A tryptophan near the end of the target's chain shares its helix with a run of leucines, making an oily surface with lysine and arginine along the edge. Nearby loops add a phenylalanine and more positive charge. This is our site on the target, a protein from Cyanobacteriota annotated as mitochondrial PGP phosphatase.

Target sequence: MSQHWLQPNWAPGLTLPHLPIQHLLDQGLQALILDVDRTLLPGREIELPLSVTSWVKEAQRHLLLHLFSNNPSRKRIGSVAEQLDLTFTCSAAKPRRARLRKVLNQIQCKPTEIAIVGDRIFTDVLAGNRLDLYTVLVRPLRADGYPCKNNRVQRLEQKLAAWLGAPQT

The starting design, a 63-residue minibinder with three helices: MKTLKDKYKEILRAFMRTDYDGDKLIEIMLEIDEEAKENKDDPEYEKKNKKILEKTYKKILKE

Computed backbone of the complex, before any changes:
């Protein structure tokens, strides 16, 4: 067994806008599947932090990006996609694989060249690992672009993942 | 009073939602931790607890 499904490939302890894009390129990635809530858009906010917009625009120069959210609101997710000029899927039903698989079939890359990026182990990491994607766990985002100091739910996920046998980084 | 299985089911299903109530999830986890503390001297309890969690997780994945 090479990797537990609840174990991310990369968990640097950073929010999305602080991820070194070069690291993603060095992995041979060609596409990113991005979660929205707490990854690009903090809390209940509707405006993207400038750091997120800047990061996404730079990443778009090198990588194909697609938004992929469990949130059923096409208005909220579509607004983010419009602001960033990206394609999107709402009601993604992560960790279920059916909708993610449909998105991957439209991307002309190998699964090992595609990353899923999000703040949730039991949705983003799990869905990605079940389809052999490169999985990136980020810290939940605050409005200022920095990590939420108290990420209680992510820590609960990490505790349960450890109880289910996932190695801790 | 919910069973341990019901508590794990609620937590694991809530992780799949974007509008989960984080305070409620933490409350449920505290209840689980307290039950574990009450049974800290029972070596079979930890084994049973992990088995229930694992079985619940696998069942939810099939949904």
């Amino acid at each position: 067994m090479s990797q537990h499904w609840l174990q991310p490939n990369w968990a640097p302890g950073l929010t999305l806008p602080h991820l070194p894009i070069q690291h993603l390129l060095d992995q041979g990635l060609q596409a990113l599947i991005l979660d929205v809530d707490r990854t690009l858009l903090p809390g209940r906010e509707i405006e993207l932090p400038l750091s997120v917009t800047s990061w996404v625009k730079e990443a778009q120069r090198h990588l194909l990006l697609h938004l992929f959210s469990n949130n059923p609101s096409r208005k909220r997710i579509g607004s983010v996609a419009e602001q960033l000029d990206l394609t999107f899927t709402c009601s993604a039903a992560k960790p279920r694989r059916a909708r993610l698989r449909k998105v991957l079939n439209q991307i002309q890359c190998k699964p090992t060249e595609i990353a899923i990026v999000g703040d949730r182990i039991f949705t983003d990491v799990l869905a990605g690992n079940r389809l052999d994607l490169y999985t990136v766990l980020v810290r939940p985002l605050r409005a200022d672009g920095y990590p939420c100091k108290n990420n209680r739910v992510q820590r609960l996920e990490q505790k349960l993942a450890a109880w289910l046998g996932a190695p801790q980084t | 009073m919910k069973t341990l299985k019901d508590k794990y089911k609620e937590i694991l299903r809530a992780f799949m939602r974007t509008d989960y109530d984080g305070d409620k999830l933490i409350e449920i986890m505290l209840e689980i931790d307290e039950e574990a503390k009450e049974n800290k001297d029972d070596p079979e309890y930890e084994k049973k607890n992990k088995k229930i969690l694992e079985k619940t997780y696998k069942k939810i994945l099939k949904e």

Every structure and every effect on binding here comes from computation, with no experiment behind it. Each mutant makes one swap in the binder and is compared with the baseline, meaning the best design so far.

Thr18Glu is a probable improvement against the target, and a large one. Position 18 sits in the loop after the binder's first helix, where threonine rests against the target's Asn70. Glutamate forms a salt bridge with target Arg38 and lies against Thr123, hydrogen bonding to it. Elsewhere, binder Ile11 picks up target Leu160, while the backbone of binder Phe15 loses its hydrogen bond to target Arg120. The likely benefit is a negative charge placed in a polar, arginine-bearing part of the site. Glu18 joins the baseline.

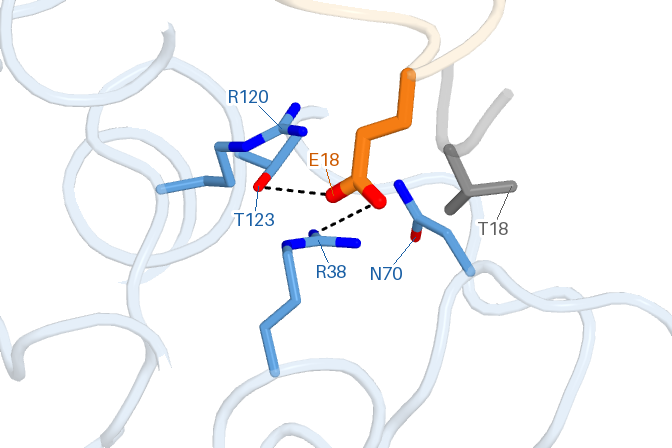
Thr18Glu near target Arg38, Asn70, Arg120 and Thr123, with the old binder laid onto the new pose, the old side chain gray, the new one orange and target residues blue. The close-ups each come from a single predicted structure, whose polar contacts are dashed; the discussion ignores those that don't recur across predictions.

With Glu54Val, the binder is predicted to perform like the baseline. This third-helix position only grazes the target's Leu164, whether it holds glutamate or valine. Binder Leu61 slips away from target Leu126 at no evident cost. A greasier side chain probably has little to offer when it has so little surface to cover, and Glu54 stays.

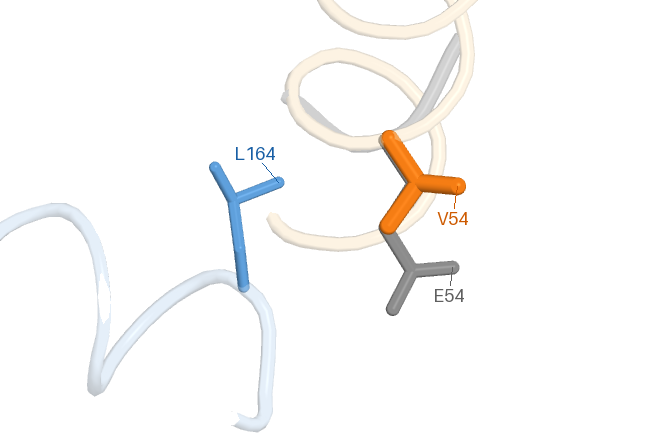
Glu54Val beside the target's Leu164.

When Leu61Glu is modeled, the complex is strongly destabilized. Leucine, late in the third helix, nestles among the target's Trp5, Leu126 and Arg130. The mutant cannot be placed reliably on the target, so there are no new contacts to read. An acid near arginine may look attractive, but this spot seems to call for a nonpolar group against the ring, the leucine and the arginine's carbon stem. The baseline keeps Leu61.

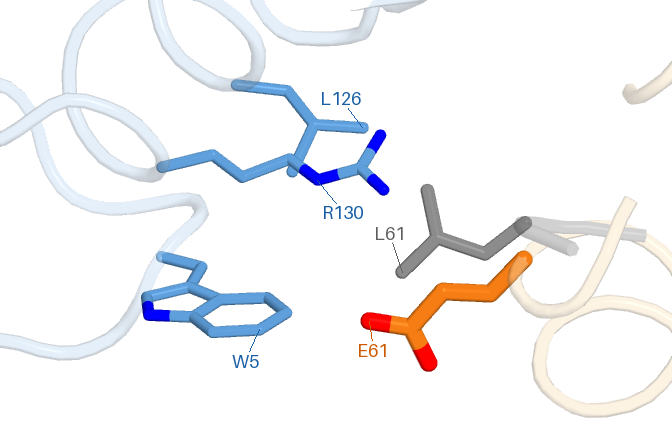
Leu61Glu with target Trp5, Leu126 and Arg130.

When Asp33Glu is applied, the hold on the target should strengthen. Aspartate on the binder's second helix already forms a salt bridge with target Lys159. Glutamate preserves that bridge and also lies against both Lys159 and Trp163, the site's prominent tryptophan. Its extra methylene group apparently buys some packing without giving up the charge pair. Glu33 is carried forward.

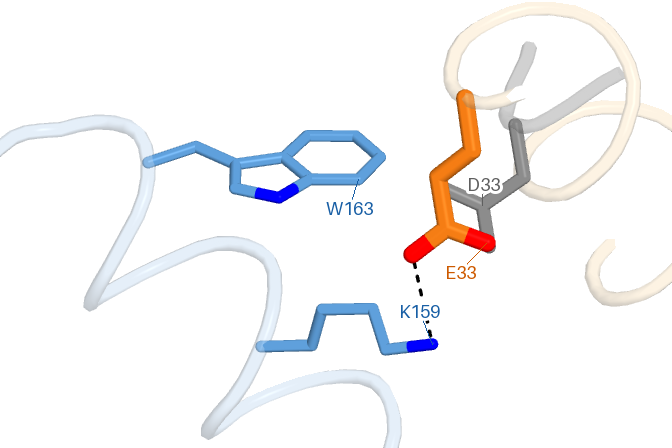
Asp33Glu next to target Lys159 and Trp163.

In predicted binding, the Tyr8Phe mutant is badly impaired. Tyrosine on the first helix leans on the target's Trp163, whereas phenylalanine hardly reaches it. Binder Tyr57 gains contact with target Phe122, but binder Glu18 ends up near the like charge of target Asp124. Removing just a hydroxyl may thus cost both local packing and a comfortable position for the loop. Tyr8 remains.

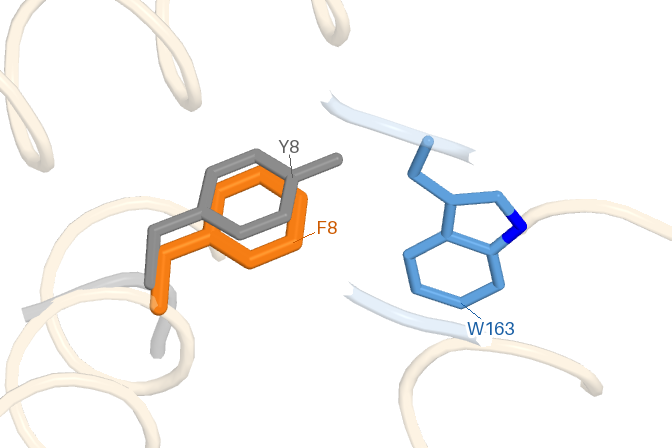
Tyr8Phe and the target's Trp163.

Glu63Leu yields what is expected to be a looser binder. The binder's last residue hydrogen bonds to target Arg96 through its backbone, and leucine does the same. The differences are remote: binder Tyr8 leaves target Trp163, and binder Ile11 and Leu12 leave target Leu160. Binder Glu18 touches target Asn70 but also approaches the acids Asp35 and Asp37. These shifts could account for the loss, though the local contact does not explain why they happen. The swap is dropped.

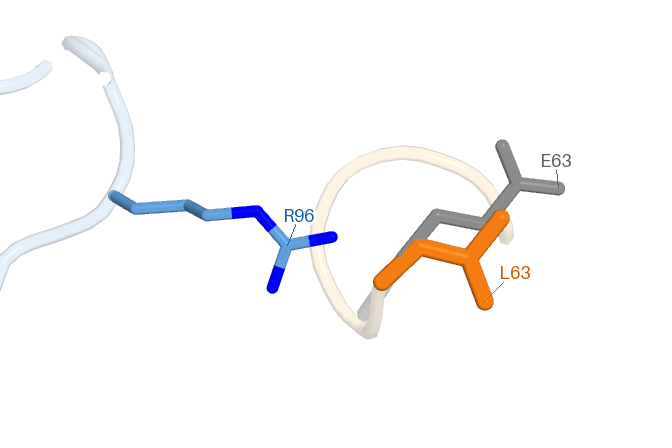
Glu63Leu alongside target Arg96.

Glu18Leu is a probable impairment, and a severe one. Leucine can supply neither the loop glutamate's salt bridge to target Arg38 nor its side-chain hydrogen bond to Thr123, and the modeled binder finds no dependable position on the target. This supports the idea that the spot rewards charge and hydrogen bonding more than bulk. Glu18 stays in the baseline.

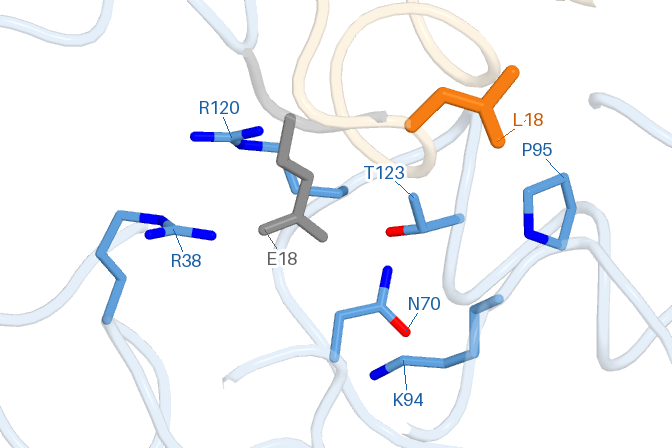
Glu18Leu laid onto the earlier design's pose, among target Arg38, Asn70, Lys94, Pro95, Arg120 and Thr123.

Given Met16Trp, the binder is computed to fall far short of the baseline. Methionine on the first helix fits against the target's Pro95 and Phe122. Tryptophan keeps Pro95, touches Thr123 and hydrogen bonds to the backbone of Phe122, while its own backbone bonds to target Asn70.

That sounds like a gain, but binder Ile11 and Leu12 both lose target Leu160. Binder Glu18 also gives up its hydrogen bond to target Thr123, settling against Asn70 and close to Asp35 and Asp37. The rigid ring probably fits less easily than slender methionine, disturbing its neighbors to make its own contacts. Met16 is retained.

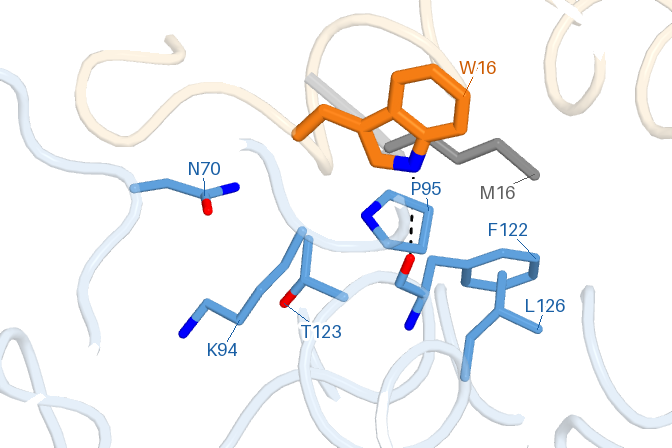
Met16Trp with target Asn70, Lys94, Pro95, Phe122, Thr123 and Leu126.

When Gly22Ile is modeled, the complex is stabilized. Glycine, early in the second helix, has no lasting contact with the target. Isoleucine reaches Arg152, Val153 and Leu156 on the target's helix, plausibly extending the hydrophobic interface into unused space. That seems to outweigh the loss of the hydrogen bond from binder Glu18 to target Thr123. Ile22 enters the baseline alongside Glu18 and Glu33.

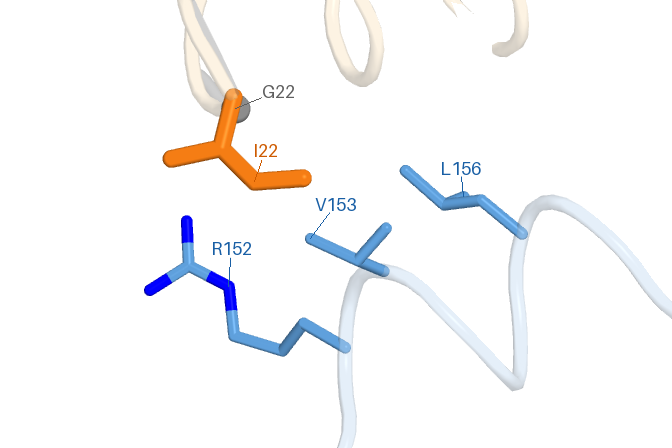
Gly22Ile beside target Arg152, Val153 and Leu156.

With Leu53Arg applied, predicted binding should stay about the same. Leucine on the third helix sits against the target's Trp163 and Leu164. Arginine covers both and adds a hydrogen bond to the Trp163 backbone, so its long carbon stem can apparently stand in for leucine. Farther off, binder Leu12 meets target Phe122 and binder Phe15 regains its backbone bond to target Arg120, while binder Glu33 loses its packing against target Lys159. With no net gain, Leu53 stays.

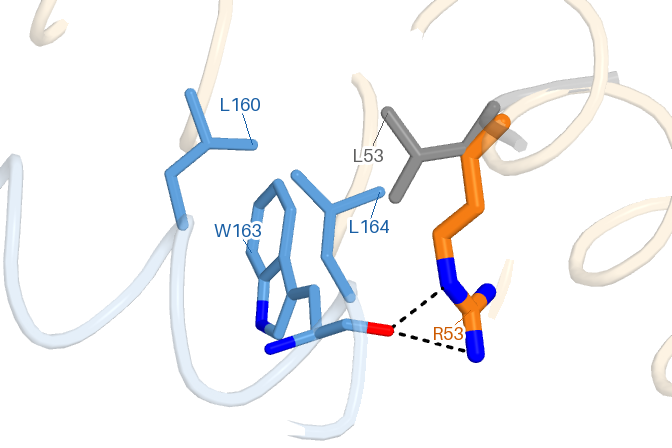
Leu53Arg near target Leu160, Trp163 and Leu164.

As for Leu25Arg, its modeled binding is sharply impaired. This second-helix leucine only brushes the target's Leu156, and arginine finds no consistent partner. Binder Tyr20, however, loses its hydrogen bond to target Arg120 and its contact with Val153, even as binder Glu18 recovers its bond to target Thr123. Perhaps Leu25 supports the neighboring loop, or perhaps a positive charge is unwelcome near the target's arginines. The baseline is unchanged.

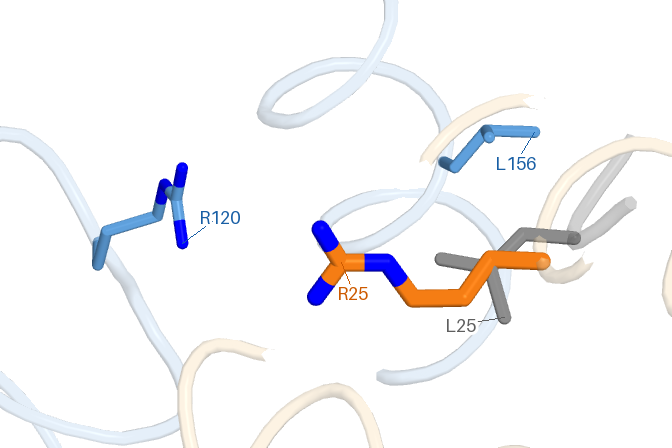
Leu25Arg with the target's Arg120 and Leu156.

Met16Leu gives a binder predicted to be much looser. Leucine touches the same target residues as methionine, Pro95 and Phe122, and the visible loss is a distant one, between binder Tyr57 and target Leu6. The contacts do not really explain so large a drop. Taken with the tryptophan mutant, it suggests that this position depends on methionine's flexible, unbranched shape, which the baseline keeps.

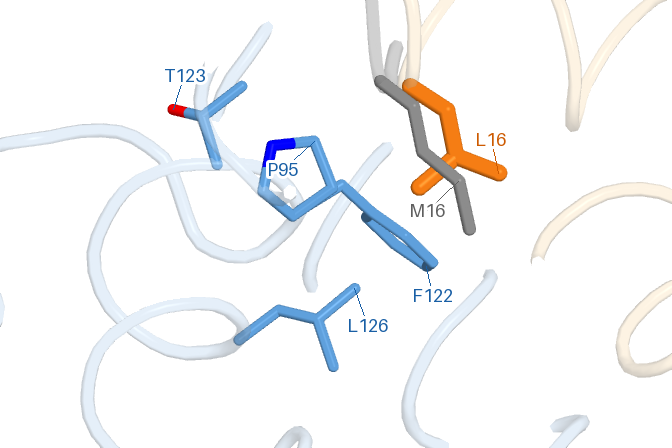
Met16Leu among target Pro95, Phe122, Thr123 and Leu126.

Phe15Arg is a probable impairment on a large scale. The first-helix phenylalanine lies at the heart of the interface, between the target's loop residue Phe122 and its helical Val153, Leu156, Glu157 and Leu160. With arginine, no trustworthy arrangement of the complex emerges. Although Glu157 offers a possible partner, putting a charge in this mostly oily hollow is likely too costly. Phe15 is kept.

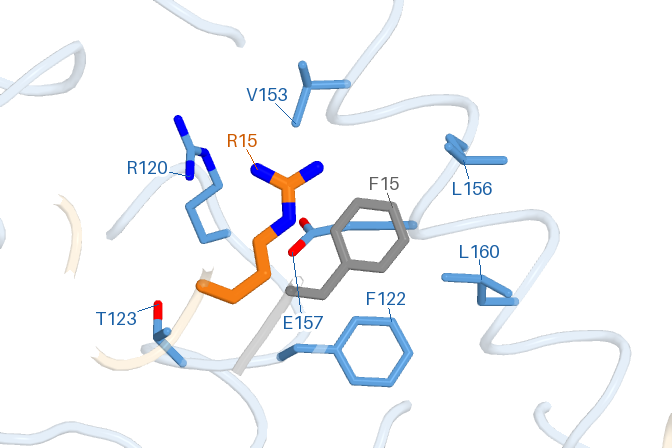
Phe15Arg with target residues including Phe122, Val153, Leu156, Glu157 and Leu160.

Carrying Ile26Tyr, the binder is expected to roughly match the baseline. Isoleucine on the second helix contacts target Arg152 and Leu156, while tyrosine holds only Leu156. Binder Phe15 loses touch with target Val153 but gains a backbone hydrogen bond to Arg120. These small changes appear to cancel, and Ile26 remains.

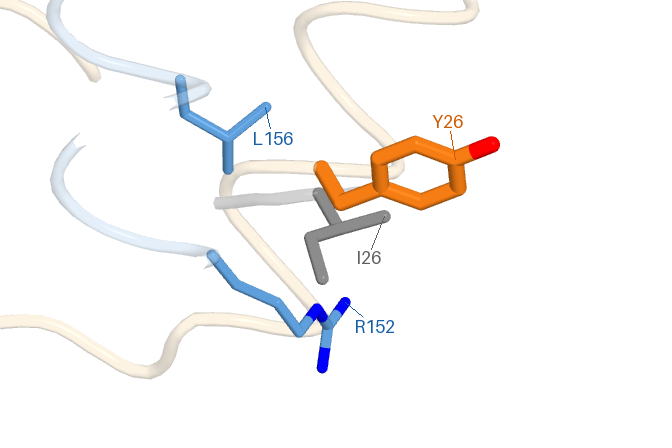
Ile26Tyr next to target Arg152 and Leu156.

When Glu18Asp is modeled, the stability of the complex is essentially unaffected. In the current baseline, glutamate forms a salt bridge with target Arg38, hydrogen bonds to Asn70 and rests on Thr123. The shorter aspartate keeps Asn70 and Thr123 but pairs with Arg120 instead.

Its neighbors adjust. Binder Leu12 and Met16 gain target Phe122 and Leu126 respectively, binder Ile11 and Phe15 lose target Leu160 and Val153, and the hydrogen bond to target Arg120 passes from binder Tyr20 to the Phe15 backbone. Either acid seems able to find an arginine here. The baseline keeps glutamate.

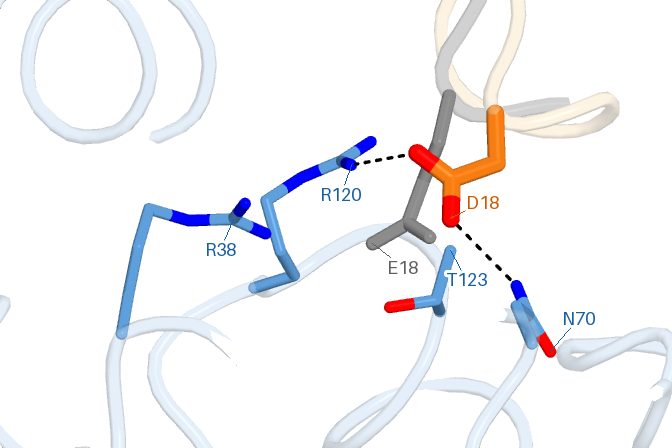
Glu18Asp amid target Arg38, Asn70, Arg120 and Thr123.

Once Asp23Leu is applied, binding is expected to hold about steady. Aspartate on the second helix makes a salt bridge with target Arg152, which leucine merely skims. Binder Glu18 regains its hydrogen bond to target Thr123. That may compensate, or the bridge may be worth little, as is common for charge pairs exposed to water. The swap is not adopted.

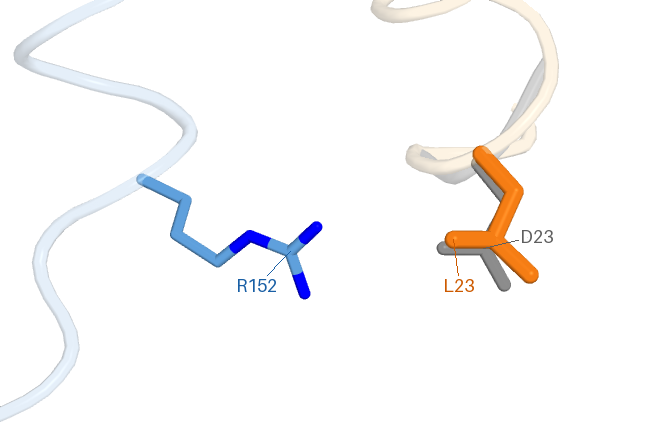
Asp23Leu and the target's Arg152.

In computed binding, the Leu53Ala mutant is heavily impaired. Where leucine covers target Trp163 and Leu164, alanine loses the tryptophan and scarcely reaches Leu164. Gains elsewhere do not rescue it: binder Leu12 meets target Phe122, and binder Phe15 and Glu18 hydrogen bond to target Arg120 and Thr123 respectively. Since arginine is tolerated here, the requirement is probably a side chain long enough to cover this end of the target's helix. Leu53 stays.

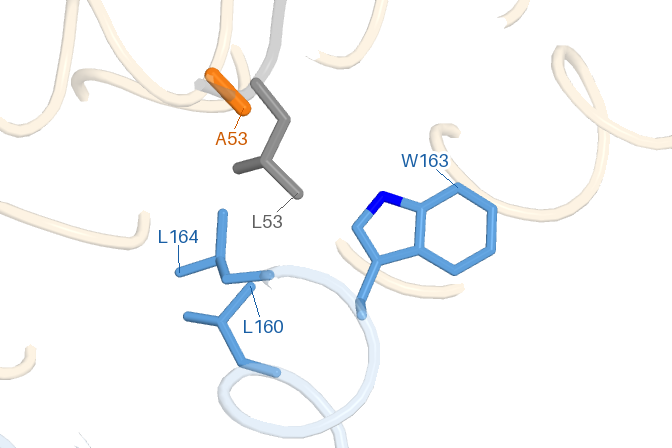
Leu53Ala beside target Leu160, Trp163 and Leu164.

Asp23Gln yields a binder predicted to be about equivalent to the baseline. Neutral glutamine gives up the salt bridge and makes only glancing contact with target Arg152, with no compensating contact elsewhere. Together with the leucine mutant, this suggests that the bridge contributes little. Asp23 is left in place.

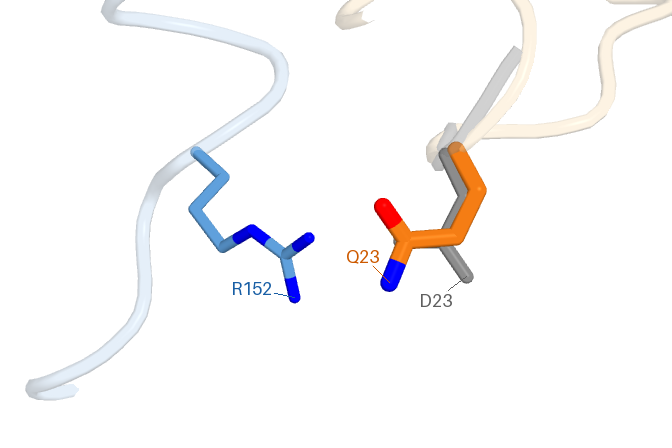
Asp23Gln near target Arg152.

The best design overall carries Thr18Glu, Gly22Ile and Asp33Glu. It is predicted to bind far better than the starting design, and its interface is modeled with confidence.

Final sequence: MKTLKDKYKEILRAFMREDYDIDKLIEIMLEIEEEAKENKDDPEYEKKNKKILEKTYKKILKE

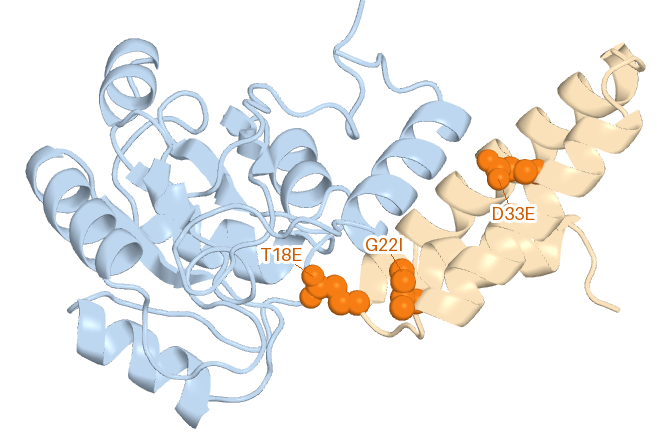
The whole final complex, with the target pale blue, the binder pale orange and the swapped side chains Glu18, Ile22 and Glu33 as orange spheres.

So what does this target want? The predictions favor broad nonpolar coverage of its helix from Val153 to Leu164. On the binder, that means an aromatic Phe15 in the middle, a hydrophobic Ile22 at one end, and Tyr8 and a long side chain at position 53 against target Trp163 at the other. Binder Met29, Ile32 and Tyr57 also line this helix, though no swap tests them. Away from the helix, the models prefer methionine at binder position 16, against target Pro95 and Phe122, and leucine at 61, by target Leu126.

Negative charge is favored where it also fits snugly: glutamate or aspartate at binder position 18, within reach of target Arg38 or Arg120, and glutamate at 33, along target Lys159 and Trp163. Binder positions 23, 26 and 54 tolerate the swaps tried. The predictions argue against putting charge in place of binder Phe15, Leu25 or Leu61, trading the acids at 18 or 63 for leucine, or trimming position 53 to alanine. They also disfavor a bulky ring at 16, and even such mild-looking swaps as Met16Leu and Tyr8Phe.